User: How does this starting nanobody sit on its target, a YDG/SRA domain-containing protein from Vibrionaceae?

Target: MRVFGHIPDTEVGDMFENRAALAKSGIHPPTQAGISGGAKEGADSIVLSGGYEDDEDFGNVIIYTGAGGRDENTNKQIADQKLERANLALARNKLEDLPVRVTRSHKHQSHYSPTKGYQYAGLYRVEDYWCERGLSGFKVWRYKLVQIDSEPAAEVQDTSKARYEVTSRQSCYGQQDRPRLQKGKAGKRLASIPMPSMRFGY

Starting design: QVQLVESGGGLVQAGGSLRLSCAASGSIDGIITMGWYRQAPGKERELVAAIFIGFDKTYYADSVKGRFTISRDNAKNTVYLQMNSLKPEDTAVYYCAAAYFFTEVDYWGQGTQVTVSS

Backbone model:
């Protein structure tokens, strides 16, 4: 059975030499895939591996890039990602309010990454997901992850930059496809009209 | 750009049924939700039903549960609202909605009038 939440006998900050050791701990069972999950269950774990150029890491807030569409030789995004399989699994976490375990690889270029191996960063909530064109020009699925029960890092975390990056980035359809071309709709949110609850069936 | 074209509204007696359709065209990749809102005269626009693209999950307002059914034809990119056991309180303009982001509507249809006479 897939476990959502912390794994027994593990602590935030635990270090692992390699993916095999990380998998053995139960934190991130796949030895290669960056997302552990099933489309009908949700994603129990992800790894920030440094392979996706669009990833942004602000510590307690992460803008994570879904899987797929990369050339394994060049590490470049060469095709659009689809909301299927692992990407759909992580999207389900938003809809069902399921936590996801996050682990950072040393290859992930961030102030929060370990200098060597892999480090468990604890639980994050999927706060939102969307599709947009990444730096490569191909469509990628993005996930806003917000740390659960975190204390601020010793450095000031700039969550306004994460909000700016999300709100100012083009969707899968570019700026000309967004309601900004329909200025009234783009600049006027129907704020008094509530969106659906994210906990269907509760 | 996404265009949403509604059809199926009209006048019906209480207890009757209507089926609304919303055909989506254009740059529909990346739409994560579609749904129906309604606005009665003098009232705020309210969410009626929604469907989450890629999932088997739907949402219904309490006032329509058991009477309305939202569904989607993936091949045609069309969302339907089957409205059964209609009441005069259901009288409103019904709007199709689509969103790229979970918490905001990006596109609205033109609206279709539903009038339920007593």
């Amino acid at each position: 059975m897939r476990v959502f939440g912390h794994i027994p006998d593990t602590e935030v900050g635990d270090m692992f030499e390699n993916r095999a050791a990380l998998a053995k701990s139960g934190i991130h069972p796949p030895t290669q895939a960056g997302i552990s999950g099933g489309a009908k269950e949700g994603a129990d774990s992800i790894v920030l591996s440094g392979g996706y150029e669009d990833d942004e890491d602000f510590g307690n807030v992460i803008i994570y890039t879904g899987a797929g569409g990369r050339d394994e030789n060049t590490n470049k995004q060469i095709a659009d990602q689809k909301l299927e399989r692992a990407n759909l699994a992580l999207a389900r976490n938003k809809l069902e309010d399921l936590p996801v375990r996050v682990t950072r690889s040393h290859k992930h270029q961030s102030h929060y990454s370990p200098t060597k191996g892999y480090q468990y960063a604890g639980l994050y909530r999927v706060e939102d997901y969307w599709c947009e064109r990444g730096l490569s020009g191909f469509k990628v699925w993005r996930y806003k992850l917000v740390q659960i029960d975190s204390e601020p890092a010793a450095e000031v975390q700039d969550t306004s930059k994460a909000r700016y990056e999300v709100t100012s980035r083009q969707s899968c359809y570019g700026q000309q496809d967004r309601p900004r071309l329909q200025k009234g709709k783009a600049g006027k949110r129907l704020a008094s009209i509530p969106m659906p609850s994210m906990r269907f069936g509760y | 750009q996404v265009q949403l074209v509604e059809s199926g509204g009209g006048l019906v007696q209480a207890g009757g049924s209507l089926r609304l359709s919303c055909a989506a065209s254009g740059s529909i990749d990346g739409i994560i939700t579609m749904g129906w809102y309604r606005q009665a005269p003098g009232k705020e626009r309210e969410l009626v039903a929604a469907i989450f693209i890629g999932f088997d999950k739907t949402y219904y307002a309490d006032s329509v549960k058991g009477r309305f059914t939202i569904s989607r034809d993936n091949a045609k990119n069309t969302v339907y609202l089957q409205m059964n056991s209609l009441k005069p309180e259901d009288t409103a303009v019904y709007y199709c909605a689509a969103a790229y982001f979970f918490t905001e509507v990006d596109y609205w249809g033109q609206g279709t009038q539903v009038t339920v006479s007593s």

Reply: The structures and binding effects here are model predictions, and experiments might show otherwise. Numbering is sequential along each chain, and residues are the nanobody's unless marked as the target's.

Phe52 and Phe55 in CDR2 and Phe102 in CDR3 gather around a helix carrying target Leu95. Ile32 in CDR1 and Phe101 in CDR3 rest on the target's strand aromatics, while framework Tyr37 meets a loop at target Ile193.

User: The first step is Ile28→Thr/Gly54→Val/Thr103→Gly. Ile28 in CDR1 has no stable contact, Gly54 in CDR2 grazes target Leu88, and Thr103 in CDR3 brushes target Asp128 and Met195. What is the verdict?

Reply: Strongly detrimental, by prediction. No reliable pose emerges, and the three mutations cannot be separated here. The start remains the incumbent, the best design so far.

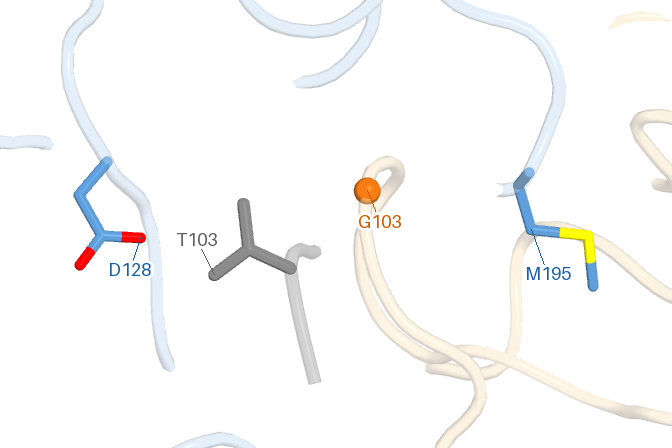
Thr103→Gly beside target Asp128 and Met195, with the old side chain gray, the new orange and target residues blue. Dashes in these pictures mark polar contacts in a single prediction; some don't hold up in repeat predictions, and the text doesn't count them.

User: Take Ile28→Thr alone, at that noncontacting position. True or false: variant and incumbent bind about equally?

Reply: True, as modelled. Thr28 finds no partner either, and a pose shift parts Tyr59 from target Pro196 and Trp108 from target Leu190. The mutation is not kept, but it suggests the previous loss involves position 54 or 103.

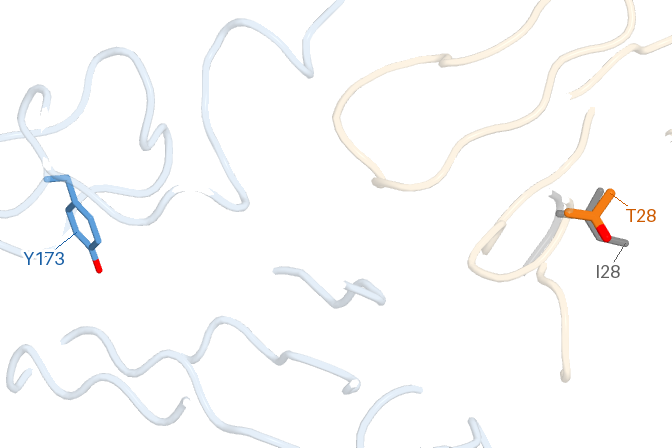
Ile28→Thr with target Tyr173.

User: Judge Tyr107→Asp, at a CDR3 position with no lasting target contact. Does binding drop?

Reply: No, predicted binding holds steady. Asp107 also stays unengaged, which may explain the tolerance, though the pose moves and Tyr59 leaves target Pro196. The incumbent stays.

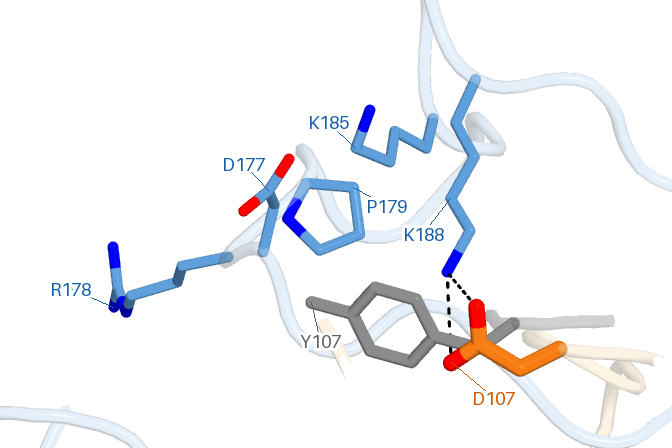
Tyr107→Asp with target Arg178, Lys185 and Lys188.

User: Gly54→Leu/Phe55→Val/Tyr59→Phe alters CDR2. Gly54 skims target Leu88, Phe55 covers target Leu88, Ala91, Arg92 and Leu95, and Tyr59 lies against target Pro196 and Phe200. Is this a stronger binder?

Reply: No, it is predicted to be far weaker, with no dependable pose. Valine may cover too little of the helix, or leucine may crowd position 54, but neither effect is isolated.

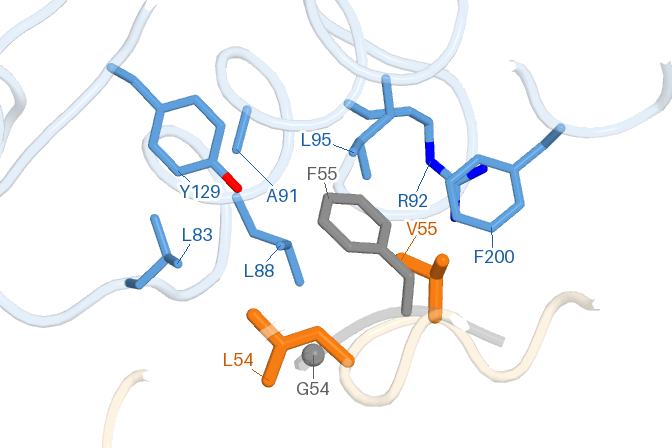
Phe55→Val and Gly54→Leu with target Leu88, Ala91, Arg92 and Leu95.

User: Phe102 presses against target Lys94, Leu95 and Asp128, with a backbone hydrogen bond to that aspartate. Does Phe102→Lys give better affinity than the incumbent has?

Reply: No, much poorer predicted affinity, and no trustworthy placement. Lysine could in principle pair with the aspartate, but a charge probably substitutes badly for a ring lying against leucine.

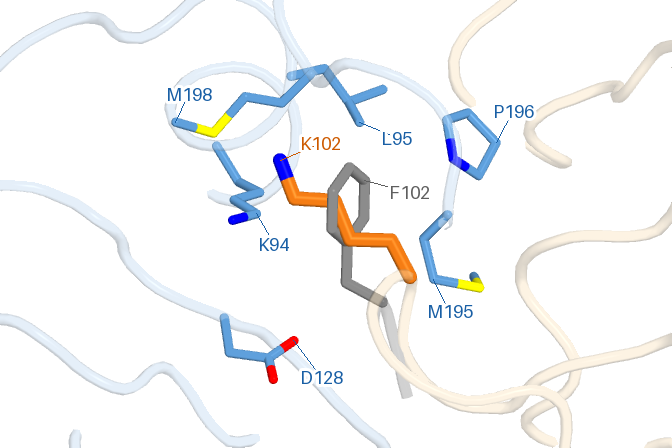
Phe102→Lys, laid onto the earlier pose, with target Lys94, Leu95 and Asp128.

User: What is the verdict on Gly54→Pro, where glycine lightly touches target Leu88?

Reply: Severely detrimental in the prediction, with no settled pose. Proline restricts the backbone, and the valine and leucine combinations also fare badly, so this loop may need glycine's flexibility or small size.

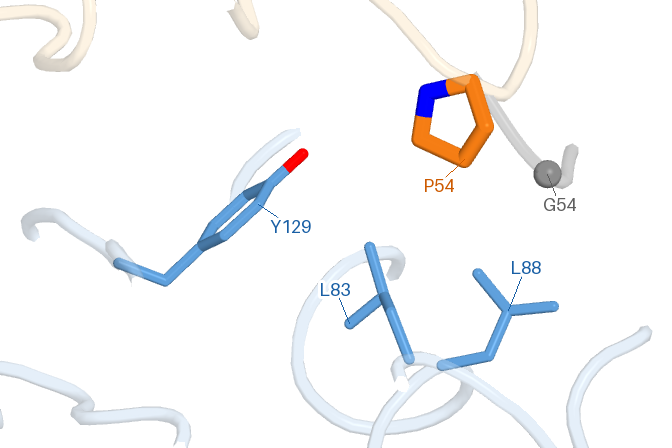
Gly54→Pro with target Leu83, Leu88 and Tyr129.

User: Ile32 nestles against target Tyr129 and Trp141. True or false: Ile32→Gln leaves binding about equal?

Reply: False; computed binding is far worse, and the pose becomes uncertain. A polar amide likely suits those aromatic surfaces less well than a branched hydrocarbon does.

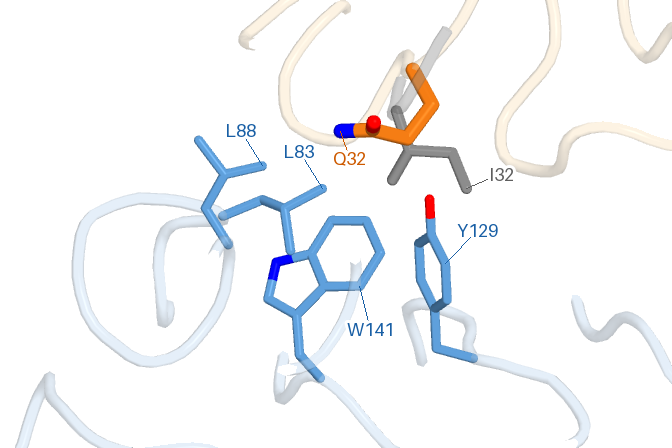
Ile32→Gln with target Tyr129 and Trp141.

User: Thr103 makes only glancing contact with target Asp128 and Met195. Does binding drop with Thr103→Asn?

Reply: No, it is expected to hold. Asn103 just reaches target Ser192, apparently trading one marginal contact for another. Threonine is retained.

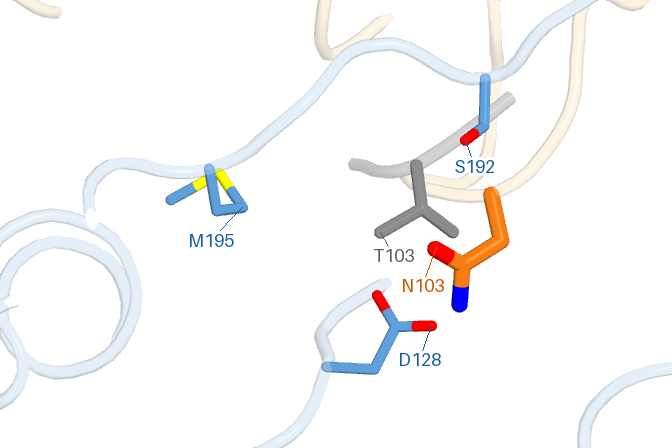
Thr103→Asn with target Asp128, Ser192 and Met195.

User: Asp106 in CDR3 has no consistent target partner. Is the Asp106→Ala variant a stronger binder?

Reply: No, it is modelled as much weaker and cannot be placed reliably. The contacts do not explain this; perhaps the aspartate helps shape CDR3.

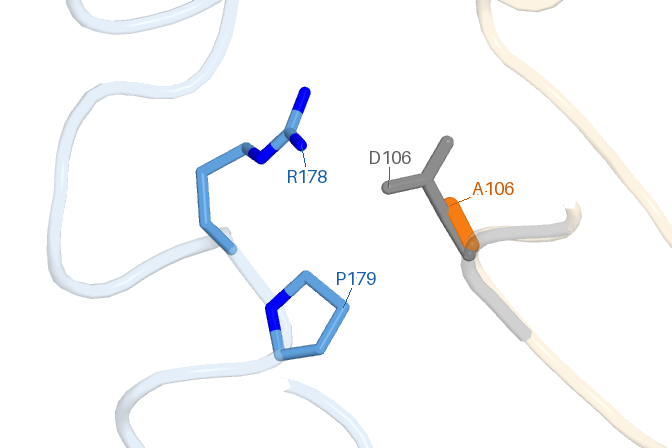
Asp106→Ala, laid onto the earlier pose, with target Arg178 and Pro179.

User: Gly30 in CDR1 brushes target Cys131, Trp141 and Cys172. Does Gly30→Met improve affinity?

Reply: No, predicted affinity is about equal, so glycine stays. In a shifted pose, Met30 lies along target Cys131, Glu132 and Lys139. The added packing may only offset the cost of ordering a flexible side chain.

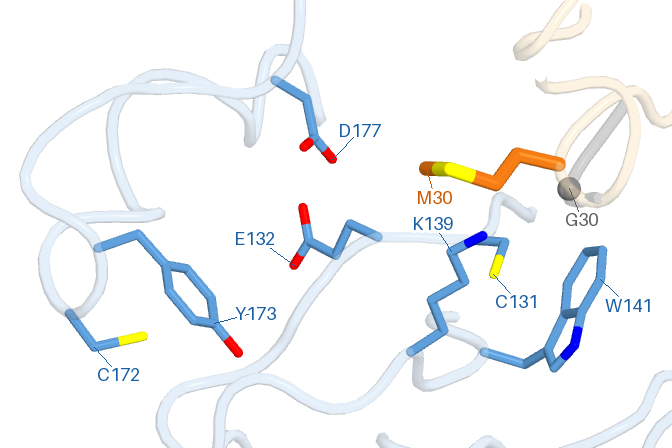
Gly30→Met with target Cys131, Glu132 and Lys139.

User: Thr33, also in CDR1, makes no sustained contact. Your verdict on Thr33→Val?

Reply: Beneficial, by prediction, and this becomes the incumbent. Val33 has no stable contact either; the pose shifts, and Glu104 loses its salt bridge to target Arg189. Contacts do not account for the gain, though replacing a hydroxyl with a methyl might improve the nanobody's own packing.

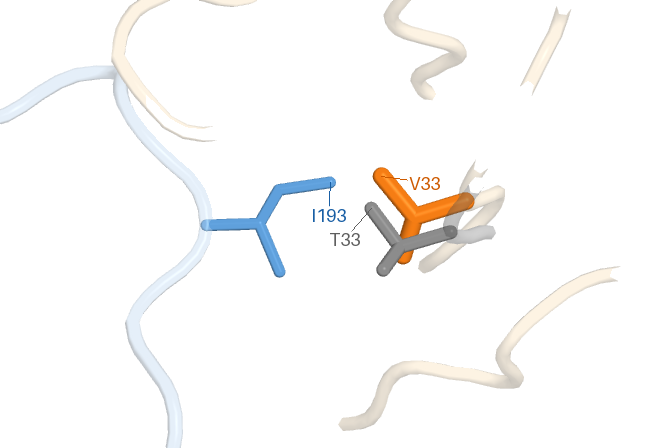
Thr33→Val with target Ile193.

User: Phe102 now rests on target Lys94, Leu95 and Tyr129. True or false: the Phe102→Tyr variant binds about as well as this incumbent?

Reply: False; it is predicted to bind far worse. Tyr102 keeps those partners, adds target Met195 and hydrogen-bonds to target Tyr129, while the altered pose restores Glu104's salt bridge. These gains leave the loss unexplained, but burying a hydroxyl may cost more than its bond repays.

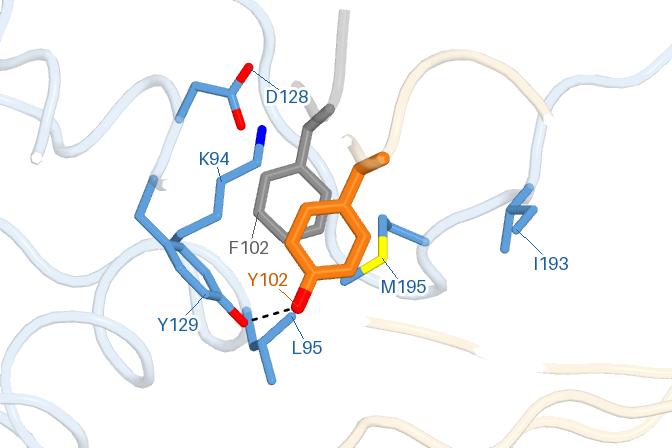
Phe102→Tyr with target Lys94, Leu95, Tyr129 and Met195.

User: Judge Phe52→Met/Asp56→Leu/Thr103→Ala. Phe52 leans on target Leu95, Asp56 in CDR2 grazes target Arg92, and Thr103 skims target Asp128. Does binding drop?

Reply: Yes, modelled binding drops sharply, leaving no convincing pose. Losing the ring or the negative charge near the arginine could matter, but this step cannot assign blame.

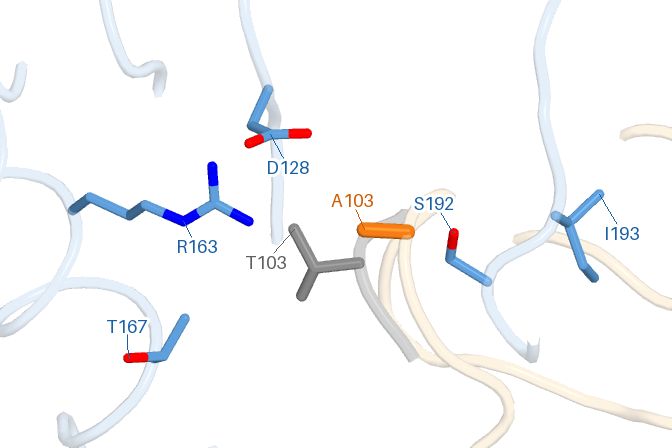
Thr103→Ala, laid onto the earlier pose, with target Asp128, Ser192 and Ile193.

User: Tyr59 sits against target Pro196; in CDR3, Tyr100 meets target Tyr173 and Glu104 just reaches target Ala191. Is Tyr59→Gln/Tyr100→Arg/Glu104→Ala a stronger binder?

Reply: Yes, it is predicted to be stronger, and all three mutations join Val33 in the incumbent. Gln59 has no steady partner, Arg100 brushes target Tyr129 and Trp130, and Ala104 grazes target Pro194. The pose moves, bringing Lys57 near the like-charged target Arg92. With such light new contacts, the benefit may come from repositioning, and no single mutation can be credited.

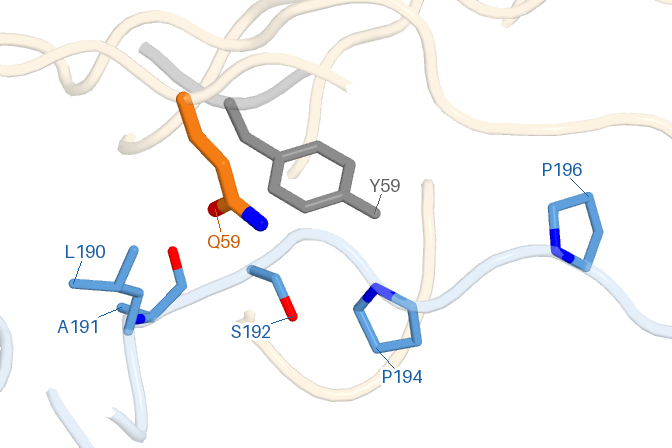
Tyr59→Gln with target Pro194 and Pro196.

User: Phe55 still spans target Leu88, Ala91, Arg92 and Leu95. Ala104 and Val105 lightly touch target Pro194, and Val105 also target Ile193. Does Phe55→Tyr/Ala104→Val/Val105→His give better affinity?

Reply: No, computed affinity is far poorer, with no credible pose. A hydroxyl may disturb the nonpolar helix contact, or the larger CDR3 residues may crowd the target loop.

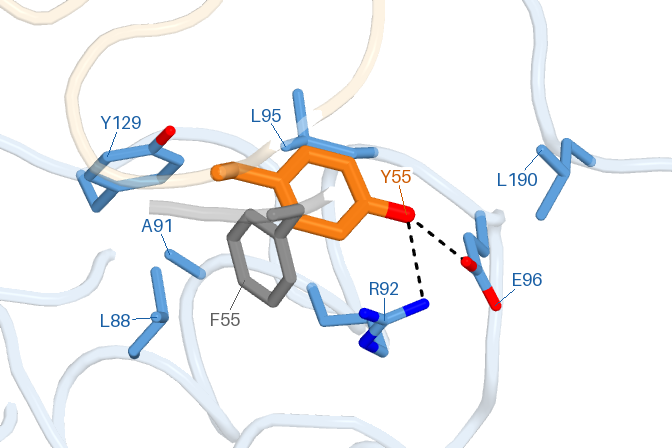
Phe55→Tyr with target Leu88, Ala91, Arg92 and Leu95.

User: Phe52 contacts target Leu95, and Phe102 target Lys94, Leu95 and Tyr129. Lys57 in CDR2, near target Arg92, touches target Leu95 and forms a salt bridge with target Glu96. What is the verdict on Phe52→Trp/Lys57→Phe/Phe102→Met?

Reply: Detrimental, as modelled. Trp52 meets target Leu95 and Ile193, Phe57 covers target Arg92, Leu95, Glu96 and Leu190, and Met102 keeps only target Lys94 and Tyr129. The shifted pose also separates Tyr37 from target Ile193. Losing the salt bridge or the ring at 102 may outweigh the new packing.

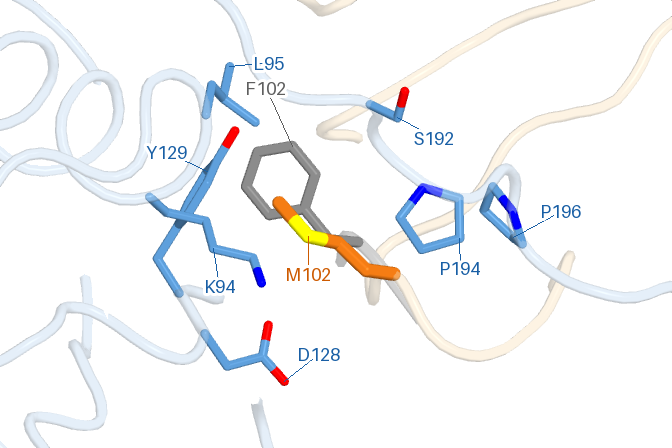
Phe102→Met with target Lys94, Leu95 and Tyr129.

User: Gly35 in CDR1 has no regular contact. True or false: the Gly35→Val variant and the incumbent bind about equally?

Reply: True, by prediction. Val35 reaches target Pro196 as the pose adjusts, but this small hydrophobic contact seems to bring no net benefit, and it is not carried forward.

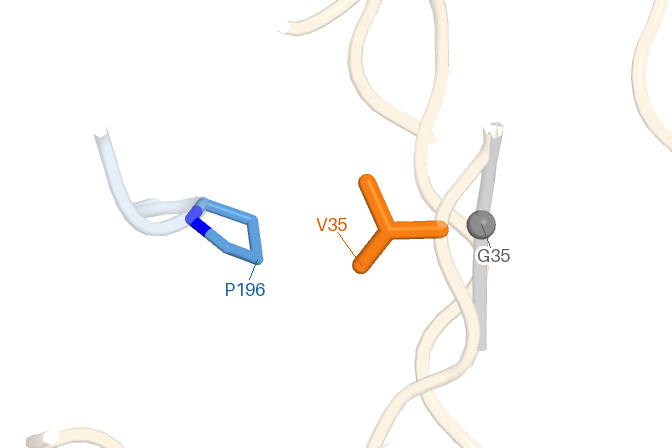
Gly35→Val with target Pro196, the old binder laid onto the new pose.

User: Which design is best overall, and what does this target want?

Reply: The best carries Thr33→Val/Tyr59→Gln/Tyr100→Arg/Glu104→Ala. It is predicted to bind far better than the start, with moderate confidence in its interface.

Final design: QVQLVESGGGLVQAGGSLRLSCAASGSIDGIIVMGWYRQAPGKERELVAAIFIGFDKTQYADSVKGRFTISRDNAKNTVYLQMNSLKPEDTAVYYCAAARFFTAVDYWGQGTQVTVSS

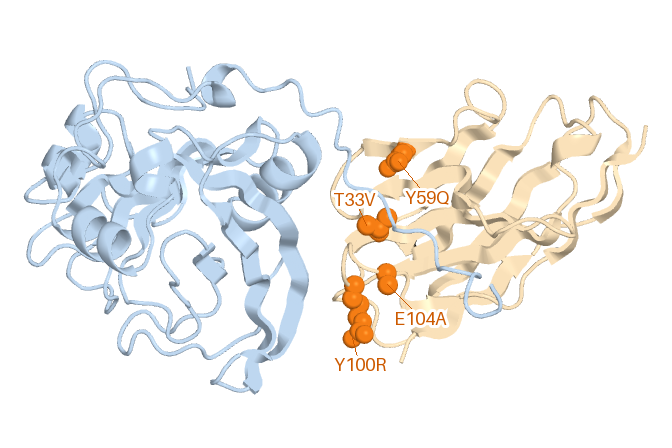
The final complex, target pale blue and binder pale orange, with side chains that differ from the start as orange spheres.

The predictions favor nonpolar coverage of the target's helix and neighboring strands. Phe52, Phe55 and Phe102 surround target Leu95, aliphatic Ile32 meets target Tyr129 and Trp141, and Phe101 rests on target Trp130. Lys57 supplies a positive charge for target Glu96. Tyr37 lies against target Ile193, Met195 and Pro196 and hydrogen-bonds to the backbone of target Pro194. Among these, single mutations directly support only Ile32 and Phe102.

Away from that core, the predictions favor valine at 33 and, as a group, Gln59, Arg100 and Ala104. They also favor keeping Gly54 and Asp106, however little these touch the target. They argue against added polarity at 32 or 102, even a single hydroxyl on Phe102, and extra contacts alone do not ensure that predicted binding improves.